Engineer: How does a small protein cover a greasy, methionine-rich helical surface while also satisfying the polar backbone groups in the loops beside it? That is the problem at this site on a flavodoxin-like domain-containing protein from Peptostreptococcaceae.

The target sequence is: MKNIVVYKSKYGSTEKYAKWIGEELNCKVSKIGNINIDDLLNYDNIVFGGWLHAGSIKGFKQIYKDIDKLKNKNLIVFSVGLSIMDDKILEEVNKNNFKDTDNIKHFYLRGAFNYKNLTAPDKLMMNMFKMILKRQKEEEMDENTKGMLEAYTTPVDFTDKDSIKPIIDAINIINLQ

The starting minibinder, 67 residues long, is: MKLIDTKYLSTIDDDGNEWVAYAEIYENDDGTETVTATLRRVDGDDDDDTKIVYDPDGENIWSLFPA

The two are predicted to dock like this:
Amino acid sequence: MKNIVVYKSKYGSTEKYAKWIGEELNCKVSKIGNINIDDLLNYDNIVFGGWLHAGSIKGFKQIYKDIDKLKNKNLIVFSVGLSIMDDKILEEVNKNNFKDTDNIKHFYLRGAFNYKNLTAPDKLMMNMFKMILKRQKEEEMDENTKGMLEAYTTPVDFTDKDSIKPIIDAINIINLQ
Amino acid sequence: MKLIDTKYLSTIDDDGNEWVAYAEIYENDDGTETVTATLRRVDGDDDDDTKIVYDPDGENIWSLFPA
């Protein structure tokens, strides 16, 4: 079975996971912009990774627009975000990116965030969200909100190589079928 | 839903492009809030705009952080 990993990364976390997966599978790893849909037809298992922004898996539309051409392929998607995953967040991401009839396995991985490394427009949007978050009274903030506000000054890195194991296991199961 | 607040910010990036962030905060009928936020380059194409709708109750907001 021929595997490929394709990814869209802005600040490096998604690229890091894509390279770790490609290393474990001993397969090609490519940026989404360096490959077209016809190149994907040469592979049996396609792993796409994108960073998660406001429920959207960035870069995935470039594959999904041609999803009908991939019907006979095994498509696995991972998204990278900062949230501790719960069923509500996962359901929202699935609804925003996939139809119920799509046969796509989706995995969520945690990334990293360093405010100082953001582009100027990303900093602008993050400052907007900081203002909105601070509309809450401090005594009414939950620990998740307090952690998000602290992330503006203290970089966080939740990336974990062991988090790719479910993706590797899913591909190994597909290859036994 | 009812508009209850707006926020506006702007900046200039290292290439000299001007960027605008604009947010509207709505109160829903059940007392929860909905935020719409747009990040736009002033001289850019509409397709380059980032548009976000979210509930600011905490859990959704981490998905707004670029990772």

Analyst: All structures and outcomes here are computed, and none is confirmed by experiment. The binder's strands lie across the target's helical stretch from Ala120 to Arg135. Its short helix and tail, from Glu59 to Ala67, reach toward the target's loops.

Engineer: Call the best design so far the template. What does Tyr54Glu + Ile61Phe do to the starting binder?

Analyst: Computed binding goes down sharply. Tyr54 originally rests on target Phe129, and Ile61 on target Leu133 and Met148. The mutant has no reliable pose, so its contacts cannot be read. A charge beside Phe129 is plausibly costly, but the two mutations are not separated.

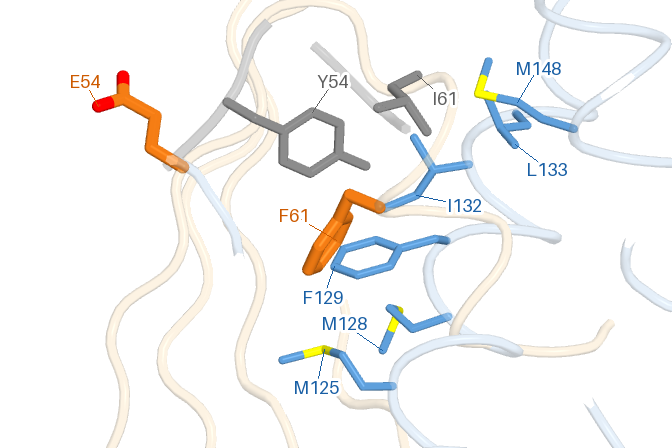
Tyr54Glu + Ile61Phe is laid onto the earlier pose near target Phe129, Leu133 and Met148, with old side chains gray, new ones orange and target residues blue. Dashes in these pictures mark polar contacts in a single prediction; the text goes by what most predictions agree on, which may be fewer bonds.

Engineer: What about Glu59Lys + Ala67Thr?

Analyst: This mutant ranks better and becomes the template. Glu59 sits near the like charge of target Asp86, whereas Lys59 forms a salt bridge with it. Thr67 keeps hydrogen bonding to target Ser13, adds a bond to the Val80 backbone and touches Gly111 and Ala112. Either mutation could contribute.

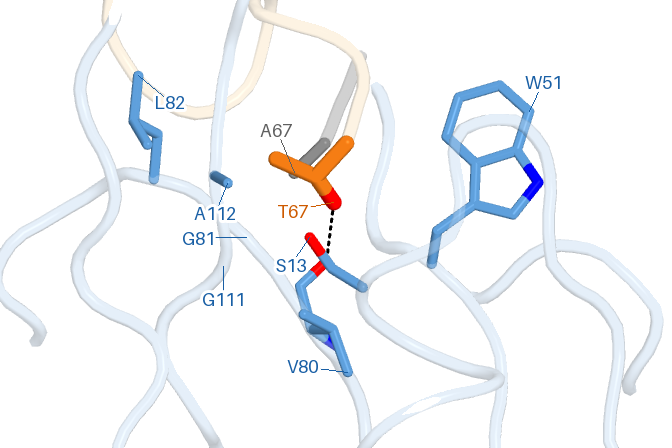
Ala67Thr is shown among target Ser13, Val80, Gly111 and Ala112.

Engineer: And Asn60Thr + Thr67Asp?

Analyst: The pair is predicted to weaken binding. Position 60 loses only a glancing contact with target Glu92. Asp67 hydrogen bonds to target Tyr11, Ser13 and Thr14 but gives up Val80. Its new bonds may not repay the cost of stripping water from a carboxylate.

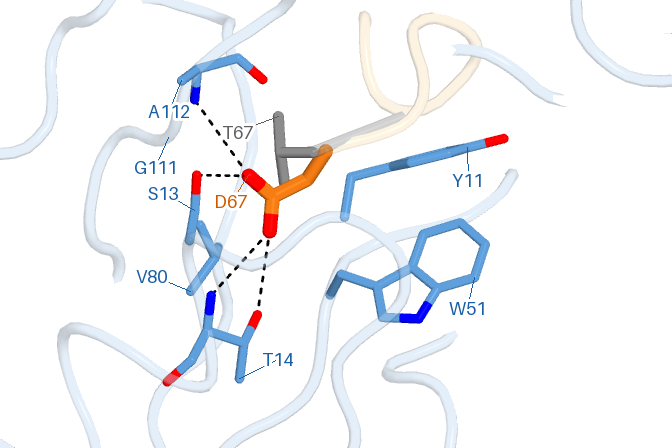
Thr67Asp is shown with target Tyr11, Ser13, Thr14 and Val80.

Engineer: How does Leu9Val + Glu33Gln fare in the strands?

Analyst: It ranks far worse. Leu9 spans target Leu124, Asn127, Met128 and Met131, while the shorter valine reaches only Leu124. Neutral Gln33 also forfeits the salt bridge to target Arg135, so lost packing and lost charge pairing are both candidates.

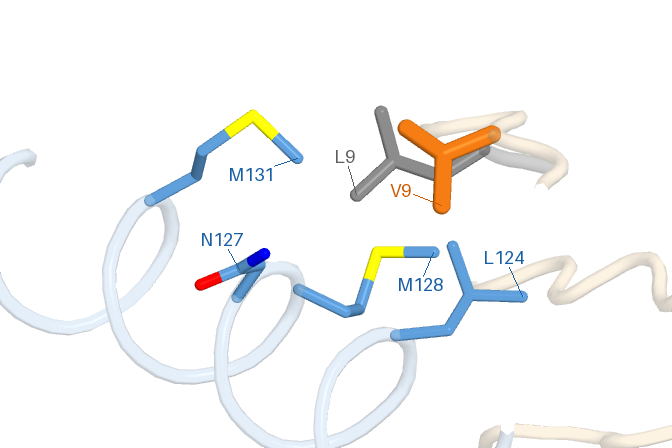
Leu9Val faces target Leu124, Asn127, Met128 and Met131.

Engineer: What happens with Asp5Arg + Leu9Phe?

Analyst: Computed binding drops steeply. Phe9 retains most of leucine's partners but misses target Asn127. Asp5 only grazes target Arg135, and Arg5 puts a positive charge beside it. Repulsion, an ill-fitting ring or both could be responsible.

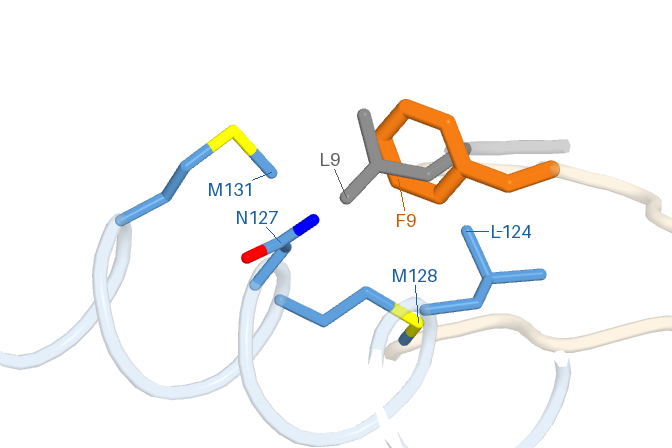
Leu9Phe appears beside target Leu124, Asn127, Met128 and Met131.

Engineer: And Ile52Ser + Thr67Tyr?

Analyst: That ranks worse. Serine gives up Ile52's packing against target His53, Ala54 and Met125. Tyr67 touches target Gly81 and Leu82 but loses the hydrogen bonds to Ser13 and Val80, suggesting that a large ring cannot sit where threonine does.

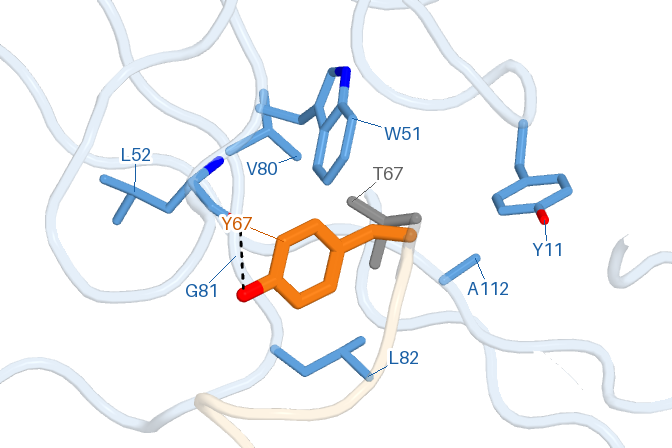
Thr67Tyr is drawn with target Val80, Gly81 and Leu82.

Engineer: What does Tyr54Phe + Ser63Leu do?

Analyst: Computed binding goes up, and both mutations join the template. Tyr54 only brushes target Ile132 in the preceding template, whereas Phe54, lacking the hydroxyl, settles against Phe129 and Ile132. Leu63 preserves serine's backbone hydrogen bond to target Ala54 and adds contact with Leu52 and Ile89. Both appear to match nonpolar surface with nonpolar surface.

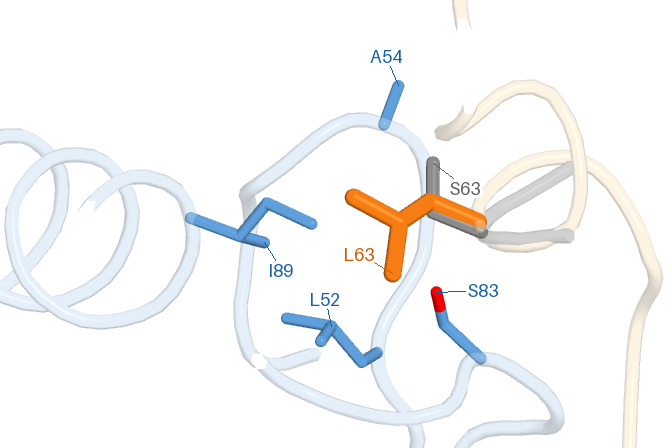
Ser63Leu is shown near target Leu52, Ala54 and Ile89.

Engineer: How about Lys7Leu + Ile61Met?

Analyst: This is predicted to strengthen binding, so it is the new template. Leu7 keeps lysine's contacts with target Met128 and Met131 and adds Ile132, without a charge. Ile61 touches only target Met148, while flexible Met61 also reaches Phe129, Ile132 and Leu133. Fuller coverage of the greasy patch is a likely reason, though neither mutation can be credited alone.

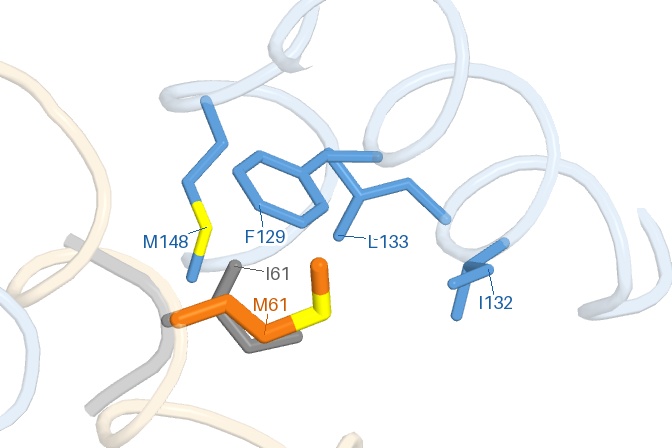
Ile61Met sits among target Phe129, Ile132, Leu133 and Met148.

Engineer: And Met61Trp + Leu64Val?

Analyst: The ranking is about the same, and the template stays. Trp61 keeps methionine's partners except target Ile132. Val64 trades target Ala54 for Met125 and Met126, retains Phe129 and adds a backbone hydrogen bond to His53. This region seems to accept other hydrophobic shapes, unless opposing effects cancel.

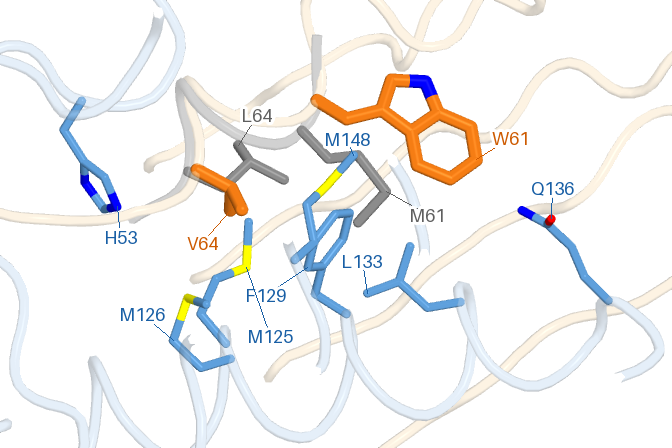
Met61Trp + Leu64Val is shown with target His53, Met125, Phe129 and Met148.

Engineer: What comes of Asp13Ile + Leu63Pro?

Analyst: It ranks much worse. Position 13 loses just a faint touch on target Ala120. Pro63 keeps the backbone bond to target Ala54 but leaves Leu52 and Ile89, and binder Leu7 loses its packing too. Proline may distort the short helix as well as remove a useful side chain.

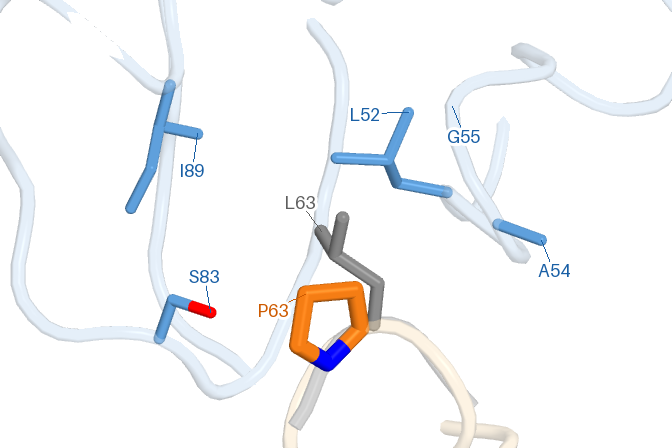
Leu63Pro appears with target Leu52, Ala54 and Ile89.

Engineer: And Ala21Asp + Ile52Lys?

Analyst: Computed binding goes down. Asp21 lies against target Leu124 and Met128 as alanine does, but brings a charge. Lys52 touches target His53 in place of Ala54, Met125 and Phe129. Neither charge gains a salt bridge, which probably makes them poor fits for this nonpolar face.

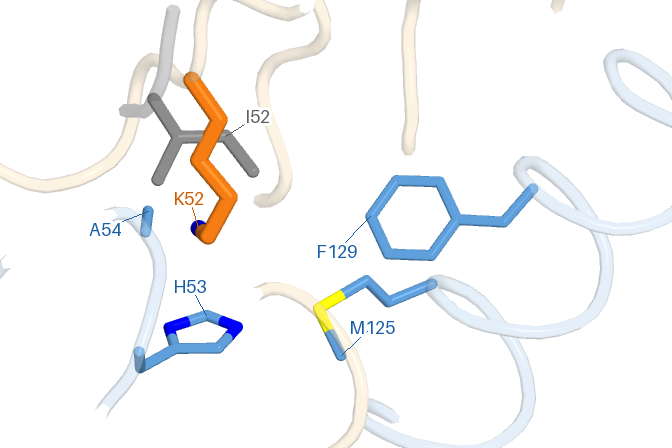
Ile52Lys is drawn beside target His53, Ala54, Met125 and Phe129.

Engineer: Where does Leu7Tyr + Ala23Lys rank?

Analyst: Far worse than the template. Tyr7 holds target Met128 and Met131 but loses Ile132, while Lys23 takes alanine's place against Met128. Binder Leu9 also slips off target Asn127 and Met131, so the larger, more polar side chains may disturb how the sheet lies.

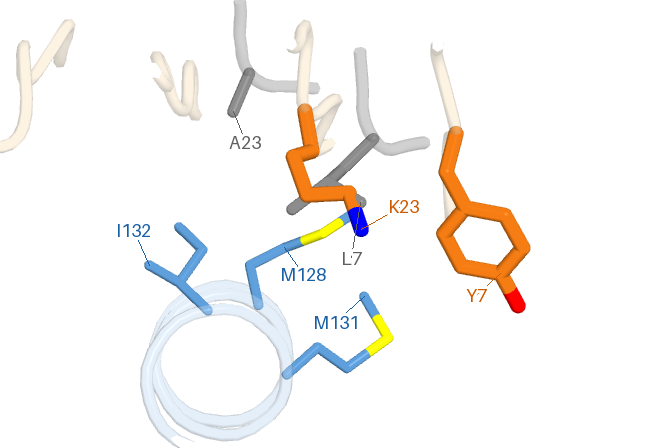
Leu7Tyr + Ala23Lys faces target Met128, Met131 and Ile132.

Engineer: What about Tyr22Phe + Gly58Glu?

Analyst: Computed binding is essentially unchanged, and neither is kept. Either ring at 22 hardly meets target Met128. Glu58 exchanges glycine's backbone hydrogen bond to target Asn144 for packing against Asn144 and Asp142, a gain perhaps offset by Asp142's like charge.

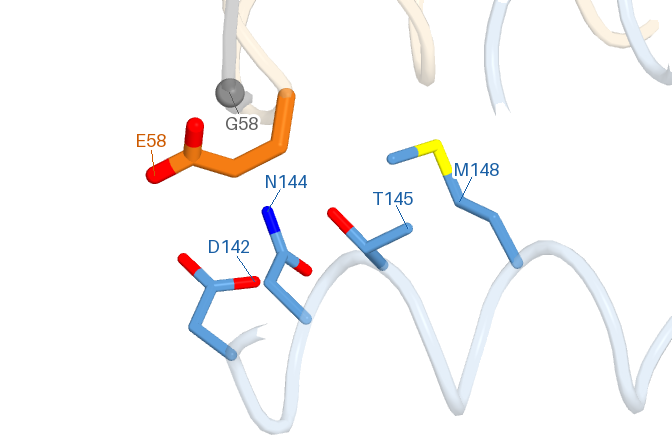
Gly58Glu is shown near target Asp142 and Asn144.

Engineer: And Leu63Gly + Phe65His?

Analyst: The pair is predicted to weaken binding greatly. Gly63 still bonds to the backbone of target Ala54 but has no side chain for Leu52 and Ile89. His65 keeps target Leu82, Phe113, Met126 and Met148 and loses Tyr152. Lost packing, a looser helix and a polar ring in a greasy pocket could all contribute.

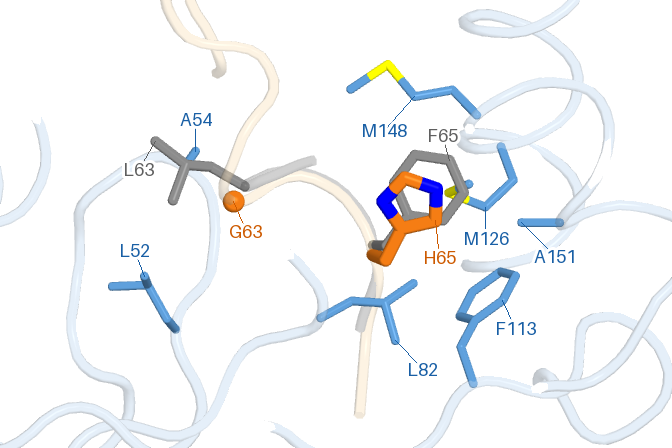
Leu63Gly + Phe65His appears among target Leu52, Leu82, Phe113 and Met148.

Engineer: How does Ile4Tyr + Pro66Val do?

Analyst: It ranks worse. Position 4 only skims target Arg135 either way. Val66 keeps proline's contacts with target Tyr11 and Trp51 but swaps Phe113 for Leu118. Proline's rigid ring may hold the tail better among these aromatics.

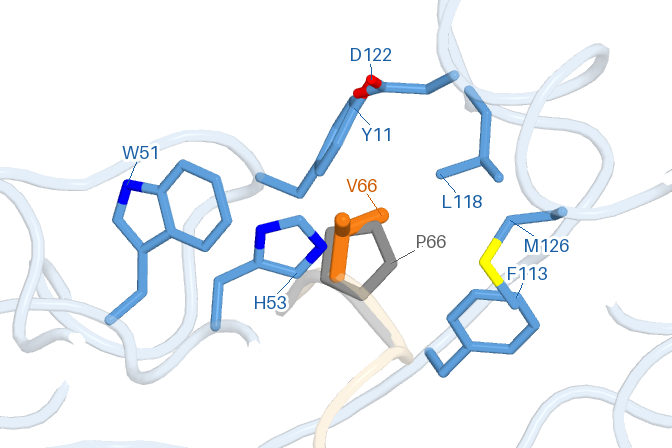
Pro66Val is drawn with target Tyr11, Trp51, Phe113 and Leu118.

Engineer: What follows from Trp62Leu + Thr67Phe?

Analyst: A large fall in computed binding. Leu62 stays on target Ser83 and Met148 but lacks tryptophan's contacts with Leu82 and Gly147 and its hydrogen bond to Asn144. Phe67 loses the bonds to target Ser13 and Val80, and binder Leu63 loses its bond to target Ala54. Together these suggest an unseated helix and tail.

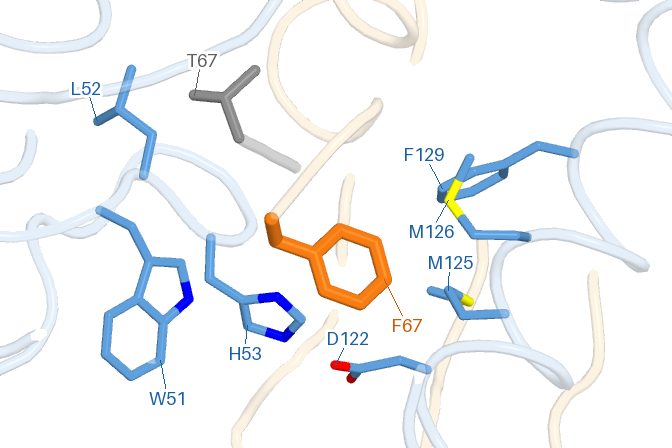
Thr67Phe is shown near target Trp51, His53 and Met126, with the old binder laid onto the new pose.

Engineer: And Glu33Ile + Leu64Tyr?

Analyst: Computed binding goes down. Ile33 abandons the salt bridge to target Arg135, although binder Asp5 picks one up. Tyr64 touches target Ala54 and Phe129 just as leucine does, so the contacts do not clearly explain the decline.

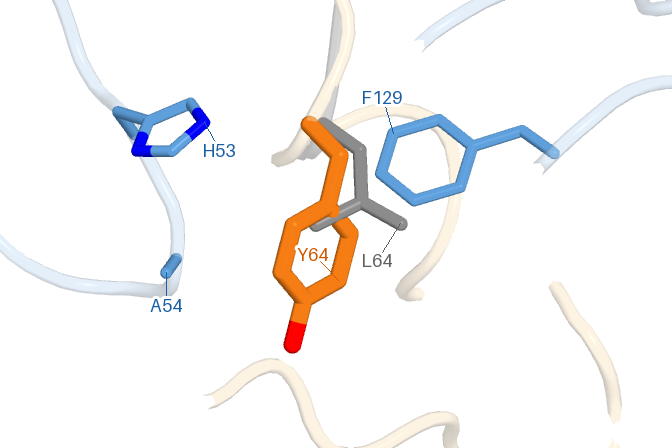
Leu64Tyr sits beside target His53, Ala54 and Phe129.

Engineer: What about Lys59Leu + Met61Glu?

Analyst: This mutant ranks worse. Leu59 cannot form the salt bridge with target Asp86. Glu61 keeps target Phe129 and Met148 but loses Ile132 and Leu133, and its charge probably suits those neighbours poorly.

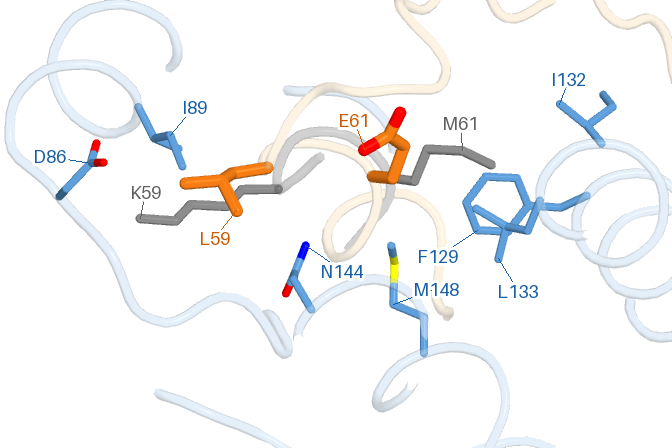
Lys59Leu + Met61Glu is shown with target Asp86, Phe129, Leu133 and Met148.

Engineer: Which design comes out best overall?

Analyst: The template carrying Lys7Leu + Tyr54Phe + Glu59Lys + Ile61Met + Ser63Leu + Ala67Thr. It ranks far better than the start, and its interface is predicted with confidence.

Its sequence is: MKLIDTLYLSTIDDDGNEWVAYAEIYENDDGTETVTATLRRVDGDDDDDTKIVFDPDGKNMWLLFPT

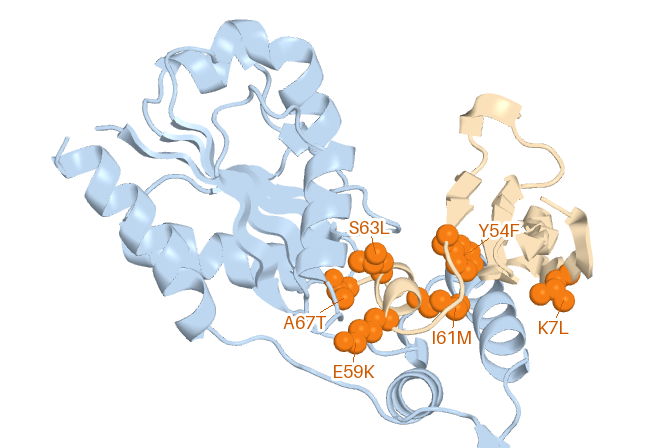
The whole final complex shows the target in pale blue and the binder in pale orange, with side chains that differ from the start as orange spheres.

Engineer: So what does this target want from a binder?

Analyst: The predictions favor a nonpolar sheet face over the target's helix: leucines at binder positions 7 and 9, small alanines at 21 and 23, and hydrophobic Ile52 and Phe54. At the edges they favor complementary charges, with binder Glu33 facing target Arg135 and binder Lys59 facing target Asp86.

In the binder's helix and tail, they favor hydrophobic side chains at 61 and 64, with some freedom of shape, along with aromatic Trp62 and Phe65, aliphatic Leu63 and rigid Pro66. A small, neutral hydrogen bonder such as Thr67 suits the loop site by target Ser13 and Val80.

The lower-ranked mutants suggest avoiding charges on the greasy face, like charges at its edges, proline or glycine at 63, and aspartate or large rings at 67. Because the mutations come in pairs, each preference at a single position remains an inference.